# Substitutions in an antibody Fv directed at ribosomal protein L17

The target is protein L17 of the large (50S) ribosomal subunit, from the Parcubacteria group. Its site spans helices, strands and a C-terminal loop, where hydrophobic patches lie among charged side chains.

Target sequence: MKRGNIPKFGRTMDRRSAMHKALATALIEHGRIKTTEAKGKALVKFMSKLTRQAKKETISSKRELAKILGDKAIKQLATIMPKLSLKGGCVRLIRLGQRKSDAASMVFVELIENSVK

Starting Fv: VH: EVQLQESGPSLVKPSQTLSLTCSVTGDPSPYVPWSWIRKFPGNKLEYMGYIWDDGDTEYHPSLKSRISITRDTSKNQYYLQLNSVTTEDTATYYCASGFGRVWGAGTTVTVSS VL: DIVLTQSPATLSVTPGDSVSLSCRASQSVRNKLHWYQQKSHESPRLLIKYASVLQSGIPSRFSGSGSGTDFTLSINSVETEDFGMYFCQQYNSFPYTFGGGTKLEIK

Predicted starting complex, target first:
């Protein structure tokens, strides 16, 4: 993942891309994760992009998802898509206060699902 | 793929401390909790508590005075300590990831004199 | 604590039958409910997450439905490997709790 070096555009983007992938993969698989508020807010935006792409169901949108997520996460996302709330966002943040070690603001991030019958 | 394995003693005397280790292999996520769950004789399950990667814990209220869950991230190991055990603590103990997505094989602990 | 009540306690069936298992929560758990299978001498295996989403690797004859307080696990055309214990578990509110289980056994 990371090579020791002066910060470069490519390395910064690779690290951010890997972070978004890991957060989204964990959220999709588990439905609730804990992370910093900054990462949680980024994840909200990222999930909106993912669900928008997944909703299109075109060859182009599947190619874009494949650049971002692993095959397992894409399959899991497809399985949950019919159950997700797609209006007003598909994730919620629940504030947890500050972590003792570094005072970082922490959140739960949860999937918001439509009611099932 | 994450795999979990419990280890520790199979027999503990009353009033002693039960100590178990959960060893994790594969690609564990730092964003989900690691849990201890036990199954009593008669098939009753109890979610004992969990620990997050940052060390934050939640414990079942009935166990809060005598349970401790800790971790060593360098070894990918999670630990259960249960103090002052009685025969009522006889159970099969499991570690699990992510609210119960993947479970270890379980280890049976008997508390008797 | 949220109490999960499973019924029936025991369900005796012949392979090929279709069955439904019930889990009722004492208060809403939204969709934060798992279904597990546990066979003799094995650890629990996750079948259904989010009340209704089939876990990867689980046969499609398993399905889940419900939300809030009333949940159902359905098995279409029970196979011989399906016999064992079935538990529901809520993770909406800590302490997380399990139902008492339903034993699925051969008639």
């Amino acid at each position: 993942m990371k090579r020791g070096n002066i910060p470069k555009f490519g390395r910064t983007m690779d690290r951010r891309s890997a972070m978004h992938k890991a957060l989204a993969t964990a959220l999709i698989e588990h439905g609730r994760i804990k992370t910093t508020e900054a990462k949680g807010k980024a994840l909200v935006k990222f999930m909106s992009k993912l669900t928008r792409q997944a909703k299109k169901e075109t060859i182009s949108s599947k190619r874009e998802l494949a650049k971002i997520l692993g095959d397992k996460a894409i399959k899991q996302l497809a399985t949950i898509m019919p159950k997700l709330s797609l209006k007003g966002g598909c994730v919620r943040l629940i504030r947890l206060g500050q972590r003792k070690s570094d005072a970082a603001s922490m959140v739960f991030v949860e999937l918001i699902e439509n009611s099932v019958k | 793929e994450v795999q979990l394995q419990e280890s520790g003693p199979s027999l503990v005397k009353p009033s002693q401390t039960l100590s178990l280790t959960c060893s994790v292999t594969g690609d564990p996520s730092p964003y989900v909790p690691w849990s201890w769950i036990r199954k009593f004789p008669g098939n009753k399950l109890e979610y004992m508590g969990y620990i997050w990667d940052d060390g934050d814990t939640e414990y079942h209220p009935s166990l809060k005075s005598r349970i401790s869950i800790t971790r060593d991230t360098s070894k990918n190991q999670y630990y259960l300590q249960l103090n002052s055990v009685t025969t009522e603590d006889t159970a099969t103990y499991y570690c699990a990831s992510g609210f119960g997505r993947v479970w270890g094989a379980g280890t049976t602990v008997t508390v008797s004199s | 604590d949220i109490v999960l009540t499973q019924s029936p306690a025991t369900l005796s069936v012949t392979p090929g039958d279709s069955v439904s298992l019930s889990c009722r929560a004492s208060q809403s758990v939204r969709n934060k409910l798992h279904w597990y299978q546990q066979k003799s001498h094995e650890s629990p295996r996750l079948l259904i997450k989010y009340a209704s989403v089939l876990q990867s690797g689980i046969p499609s004859r398993f399905s889940g439905s419900g939300s809030g307080t009333d949940f159902t696990l359905s098995i279409n055309s029970v196979e011989t490997e399906d016999f064992g214990m079935y538990f529901c578990q809520q993770y909406n509110s800590f302490p997380y709790t399990f139902g008492g289980g339903t034993k699925l056994e051969i008639k």

All structures and outcomes here are computed predictions, not assay measurements. Numbering is sequential along each chain; binder residues carry VH or VL, and unprefixed residues belong to the target.

Initially, VH Tyr31 rests on Ala22, Leu23, Ala26 and Ile33, while VH Asp54 and VH Asp56 form salt bridges with Lys34. Both chains meet Arg32.

## VH Val32Ser/VL Tyr96Arg

Against the starting design, this pair is predicted to make a far poorer binder. Beforehand, VH Val32 in CDR-H1 lies against His30, and VL Tyr96 in CDR-L3 hydrogen-bonds to Arg32. The variant cannot be placed reliably on the target, so lost packing and repulsion from Arg32 are only possible causes.

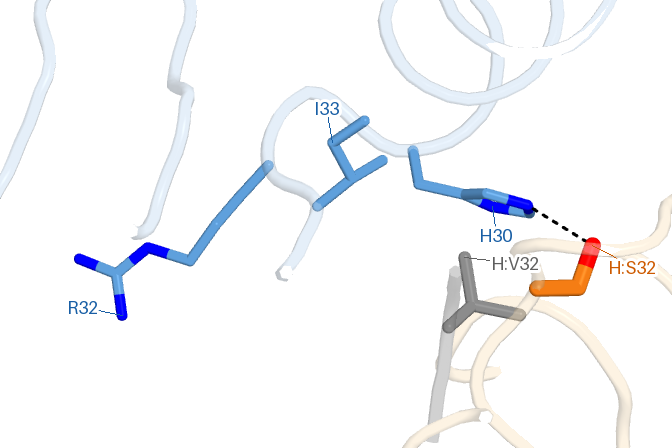
VH Val32Ser near His30, Arg32 and Ile33, with the old side chain gray, the new one orange and target residues blue. Only one of the repeated predictions is pictured each time, with dashes for its possible hydrogen bonds; the description keeps to bonds found in a majority of the models.

## VH Trp52Phe/VL Asn31Asp

These substitutions help predicted binding and are carried forward. The smaller CDR-H2 ring still covers Lys34 and Phe108. In CDR-L1, VL Asp31 trades a hydrogen bond to Glu113 for an approach between like charges, so the contacts do not readily explain the gain.

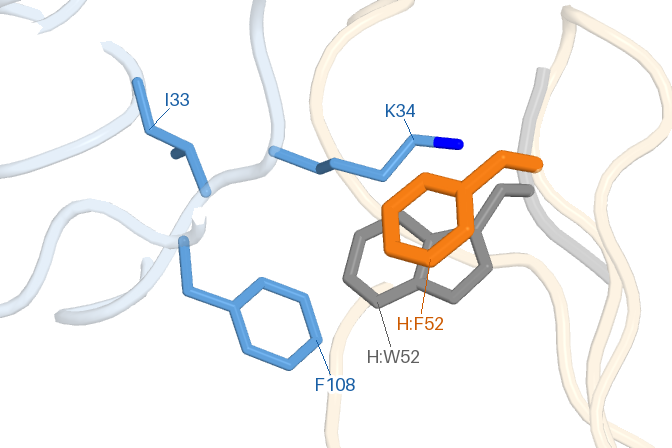
VH Trp52Phe beside Ile33, Lys34 and Phe108.

## VH Arg101Leu

For this CDR-H3 variant, binding is expected to be stronger than for the best design so far, and the leucine is kept. It gives up a salt bridge to Glu29 but still lies against Glu29 and His30. Relief of repulsion from Lys72 may contribute, as may the hydrogen bonds that VL Lys49 and VL Tyr50 gain to the target backbone.

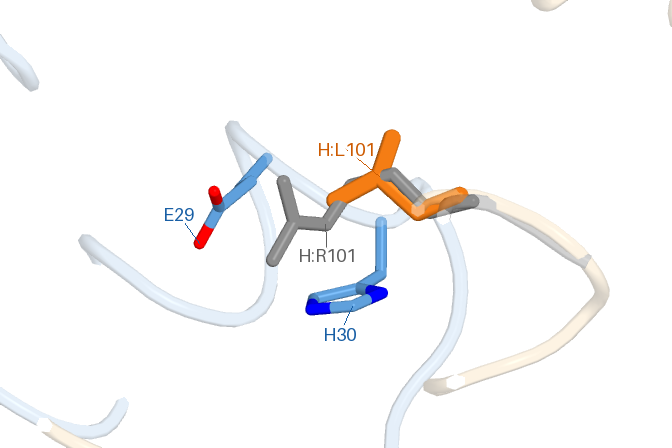
VH Arg101Leu beside Glu29 and His30.

## VL Tyr91Phe

The predicted affinity with VL Tyr91Phe roughly equals that of the best design so far, so tyrosine stays. This CDR-L3 residue hydrogen-bonds to Arg32 through its backbone, which may explain why the hydroxyl is dispensable. Phenylalanine adds packing against Arg32 without evident benefit.

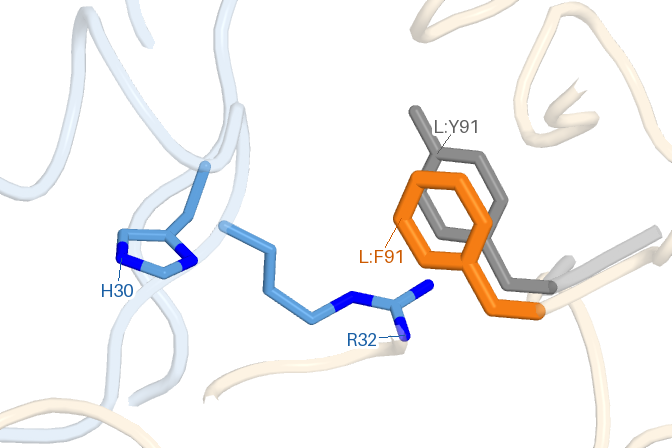
VL Tyr91Phe near His30 and Arg32.

## VH Asp53Thr/VH Gly98Asn/VL Tyr91Phe

This combination is predicted to leave a much poorer binder. VH position 53 makes no lasting contact in either form. VH Asn98 in CDR-H3 gains a hydrogen bond to His30, but VH Leu101 loses Glu29 and His30. Since VL Tyr91Phe is neutral alone, the VH substitutions are the likelier cause.

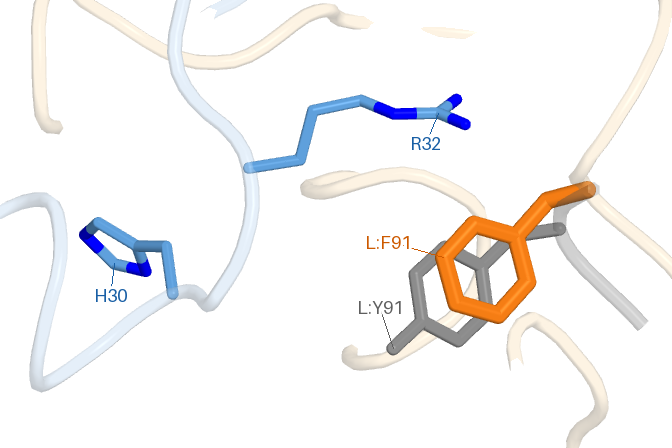
VL Tyr91Phe in the combined variant, with His30 and Arg32.

## VH Gly98Ser/VL Tyr91Glu

This pair hurts computed binding. VL Glu91 keeps the backbone bond to Arg32 without forming a salt bridge. VH Ser98 hydrogen-bonds to His30, and VH Leu101 again loses its packing, suggesting that a side chain in place of this glycine disturbs the loop.

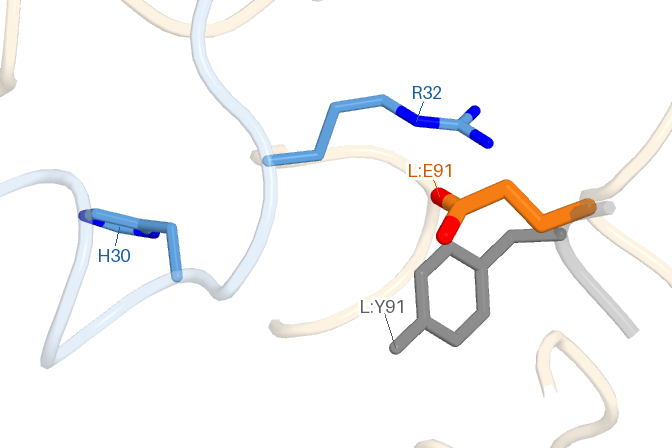
VL Tyr91Glu near His30 and Arg32.

## VL Arg30Pro/VL Asn92Arg

Binding for this variant is expected to be on par with the best design so far, which stands. Proline in CDR-L1 removes both a salt bridge to Glu110 and a positive charge near Arg32 and Arg92, effects that may cancel. VL position 92 only grazes Arg32 with either side chain.

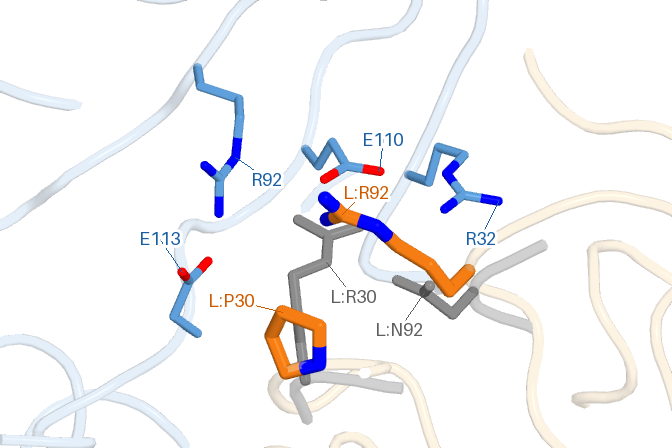
VL Arg30Pro/VL Asn92Arg with target Arg32, Arg92, Glu110 and Glu113.

## VH Phe52Trp/VH Leu101Gly/VL Asp31Asn

The modelled affinity of this variant falls far below that of the best design so far. Two substitutions restore starting residues: VH Trp52 adds contact with Ile33, and VL Asn31 regains its bond to Glu113. VH Gly101 has no side chain to rest on Glu29 and His30, which probably compounds the cost of undoing an earlier gain.

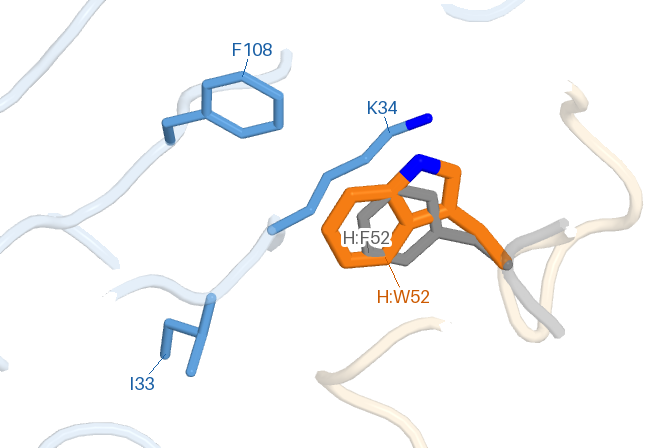
VH Phe52Trp beside Ile33, Lys34 and Phe108.

## VH Phe52Pro/VL Tyr50Thr/VL Ser52Asp

Together these are predicted to give a far poorer binder. VH Pro52 loses Phe108. In CDR-L2, VL Thr50 forfeits tyrosine's bonds to the backbone of Ile28, Glu29 and Gly31, along with packing that includes Ile80 and Leu111. A new salt bridge from VL Asp52 to Lys83 apparently cannot make up for removing both aromatic rings.

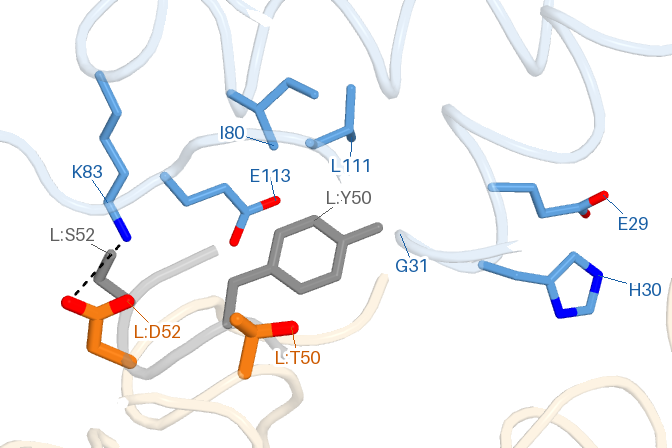
VL Tyr50Thr/VL Ser52Asp with Glu29, Gly31, Ile80, Lys83 and Leu111.

## VH Tyr31Phe/VH Tyr50Ile/VL Tyr91Arg

This set greatly weakens predicted binding. VH Phe31 keeps Ala22 and Leu23 but loses Ala26, Ile33 and the backbone hydrogen bond with Lys34. VH Ile50 in CDR-H2 gives up a marginal contact with Phe108. VL Arg91 retains the backbone bond to Arg32 but adds a like charge. Any of these could contribute.

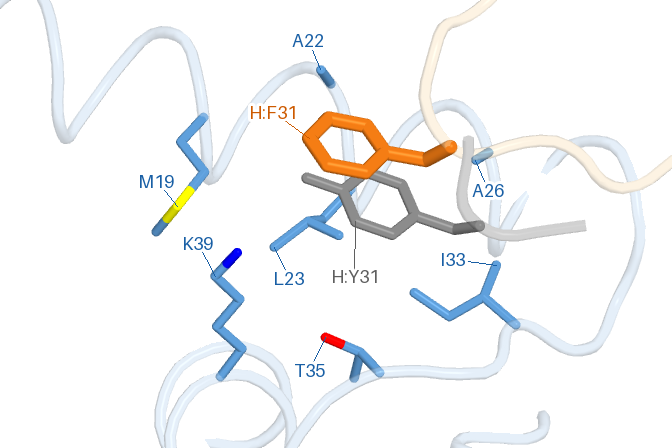
VH Tyr31Phe among Met19, Ala22, Leu23, Ala26 and Ile33.

## VH Leu101Tyr

With tyrosine here, binding is expected to roughly match the best design so far, and leucine is retained. The ring preserves contact with Glu29 and His30 and adds a hydrogen bond to Gln76. Uncharged bulk seems to matter more than the extra bond.

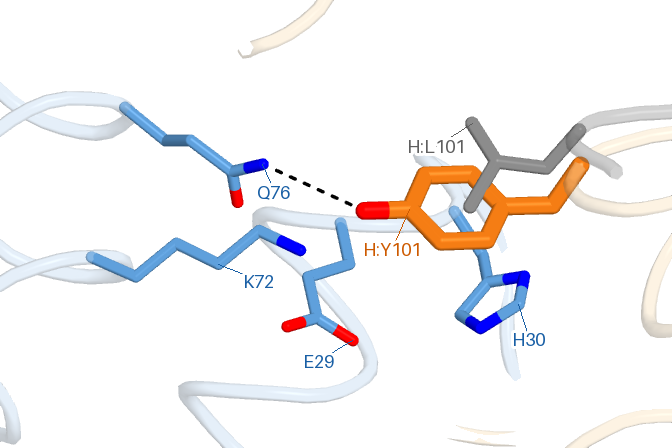
VH Leu101Tyr with Glu29, His30, Lys72 and Gln76.

## VH Tyr50Phe/VH Leu101Lys/VL Asn92Phe

The computed affinity of this combination trails that of the best design so far. Neither phenylalanine engages the target appreciably. VH Lys101 exchanges leucine's packing for a salt bridge to Glu29, and VL Arg30 loses its bridge to Glu110. The result fits a penalty for positive charge at VH position 101, though lysine is not tested alone.

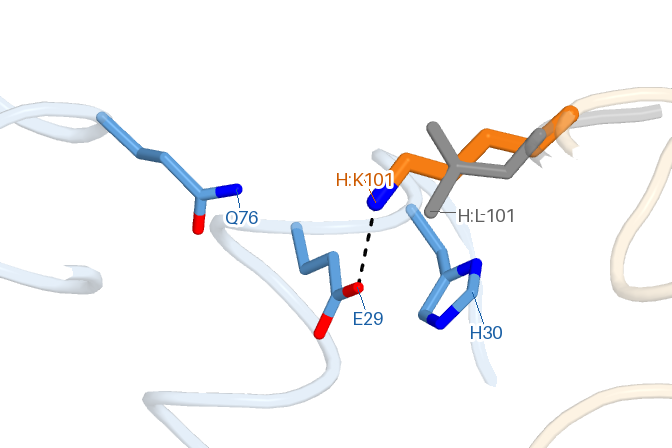
VH Leu101Lys near Glu29, His30 and Gln76.

## VH Phe52Trp/VH Glu58Gln/VL Asp31Asn

Against the best design so far, this variant is predicted to bind more poorly. VH Trp52 again reaches Ile33 and VL Asn31 bonds to Glu113, while VH position 58 has no stable contact before or after. The starting pair thus appears less favorable despite its added contacts, although an indirect effect of VH Gln58 remains possible.

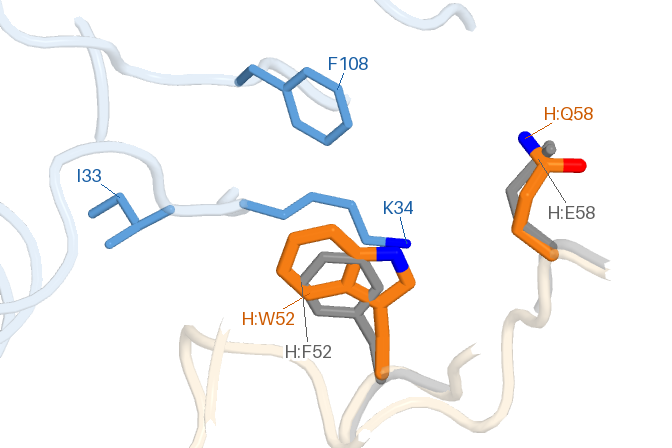
VH Phe52Trp/VH Glu58Gln with Ile33, Lys34 and Phe108.

## VL Asp31Gln/VL Lys32Gln/VL Tyr50Trp

These substitutions improve modelled binding and are all carried forward. VL Trp50 leaves tyrosine's contacts around Ile28 to Gly31 and spreads over Lys83, Leu84, Leu111, Ile112 and Glu113, a partly hydrophobic surface that plausibly suits an indole. Its backbone hydrogen-bonds to Lys83, as do VL Gln31 and VL Ser52. VL Gln31 also removes the negative charge beside Glu113, while VL Gln32 loses lysine's bond to the Leu111 backbone. The gain cannot be assigned to any one substitution.

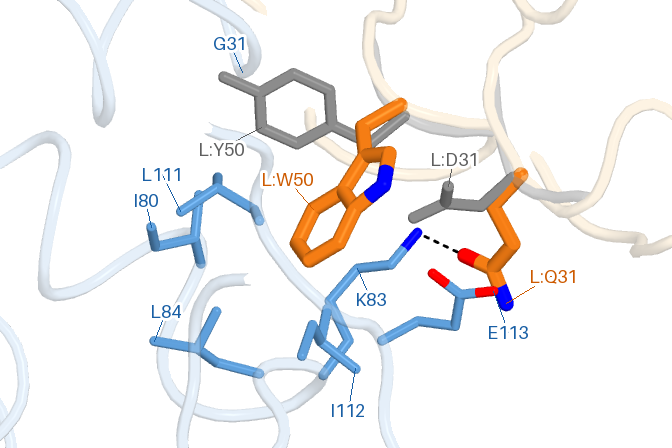
VL Tyr50Trp/VL Asp31Gln with Lys83, Leu84, Leu111, Ile112 and Glu113.

## VH Tyr50Lys/VH Phe99Tyr

Expected binding for this pair is level with the best design so far, and neither is adopted. VH Tyr99 in CDR-H3 lies against Arg32 as phenylalanine does. VH Lys50 loses only a glancing contact with Phe108, which appears expendable.

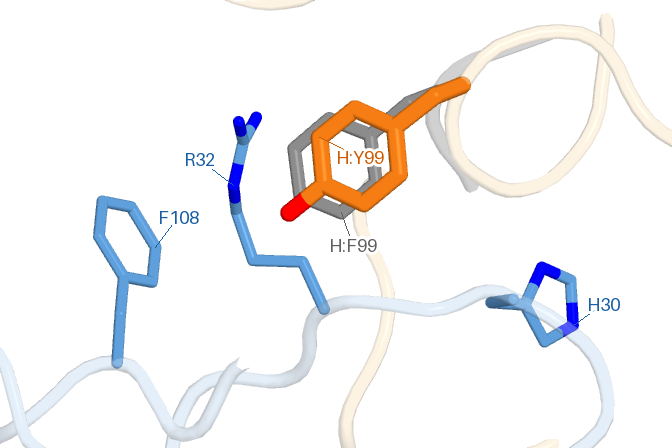
VH Phe99Tyr near His30, Arg32 and Phe108.

## VH Leu101Lys/VL Ser52Tyr

The predicted affinity of this pair is lower than that of the best design so far. VH Lys101 keeps the packing this time and also forms a salt bridge with Glu29. VL Tyr52 leans on Lys83, which loses its hydrogen bonds to VL positions 31, 50 and 52. Either that loss or the added positive charge could be responsible.

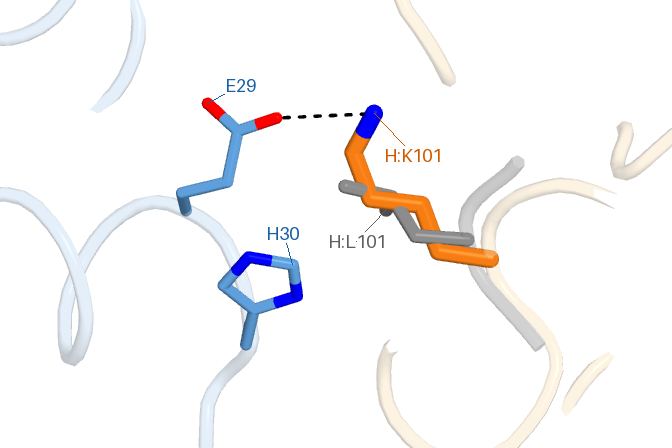
VH Leu101Lys beside Glu29 and His30.

## VH Ser29Ala

This substitution is predicted to leave binding essentially unchanged and is not kept. The CDR-H1 serine only brushes Ala26, and alanine brushes Ala26 and His30, consistent with a peripheral position.

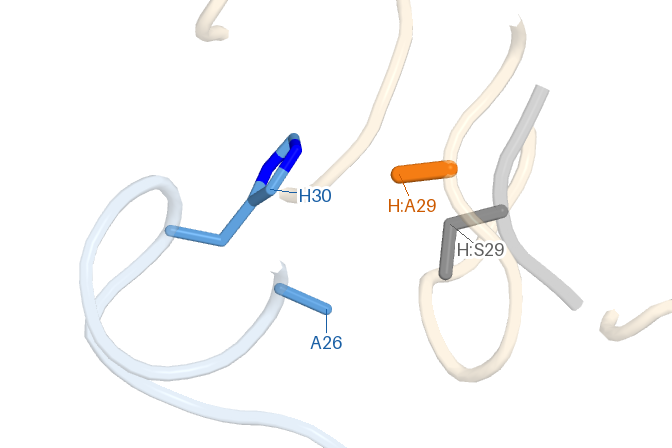
VH Ser29Ala near Ala26 and His30.

## The resulting design and the target's preferences

The best design overall carries VH Trp52Phe/VH Arg101Leu/VL Asn31Gln/VL Lys32Gln/VL Tyr50Trp. It is predicted to bind far better than the starting Fv, with a confidently modelled interface.

Final Fv: VH: EVQLQESGPSLVKPSQTLSLTCSVTGDPSPYVPWSWIRKFPGNKLEYMGYIFDDGDTEYHPSLKSRISITRDTSKNQYYLQLNSVTTEDTATYYCASGFGLVWGAGTTVTVSS VL: DIVLTQSPATLSVTPGDSVSLSCRASQSVRQQLHWYQQKSHESPRLLIKWASVLQSGIPSRFSGSGSGTDFTLSINSVETEDFGMYFCQQYNSFPYTFGGGTKLEIK

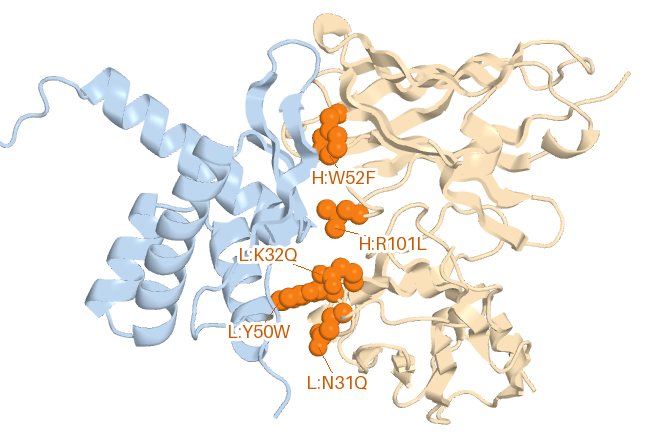
The whole final complex, with the target pale blue, the binder pale orange and side chains that differ from the start as orange spheres.

The predictions favor a bulky, uncharged residue at VH position 101, leucine or tyrosine, against Glu29 and His30. On the evidence of combined substitutions, they also favor VH Phe52 over Lys34 and Phe108, and VL Trp50 on the patch around Leu84 and Leu111, with neutral polar partners for Lys83 at VL positions 31 and 52.

Retained residues complete the modelled interface. VH Tyr31 covers the hydrophobic patch at Leu23, VH Val32 meets His30, and the unvaried VH Asp54 and VH Asp56 pair with Lys34. The aromatic residues VH Phe99, VL Tyr91 and VL Tyr96 engage Arg32.

The predictions disfavor positive charge at VH position 101. Less certainly, because these changes come in combinations, they disfavor glycine there, a side chain at VH position 98, loss of the rings at VH position 52 and VL position 50, and charged replacements for the tyrosines at Arg32. An added hydrogen bond or salt bridge does not by itself ensure better predicted binding, especially when existing packing is lost.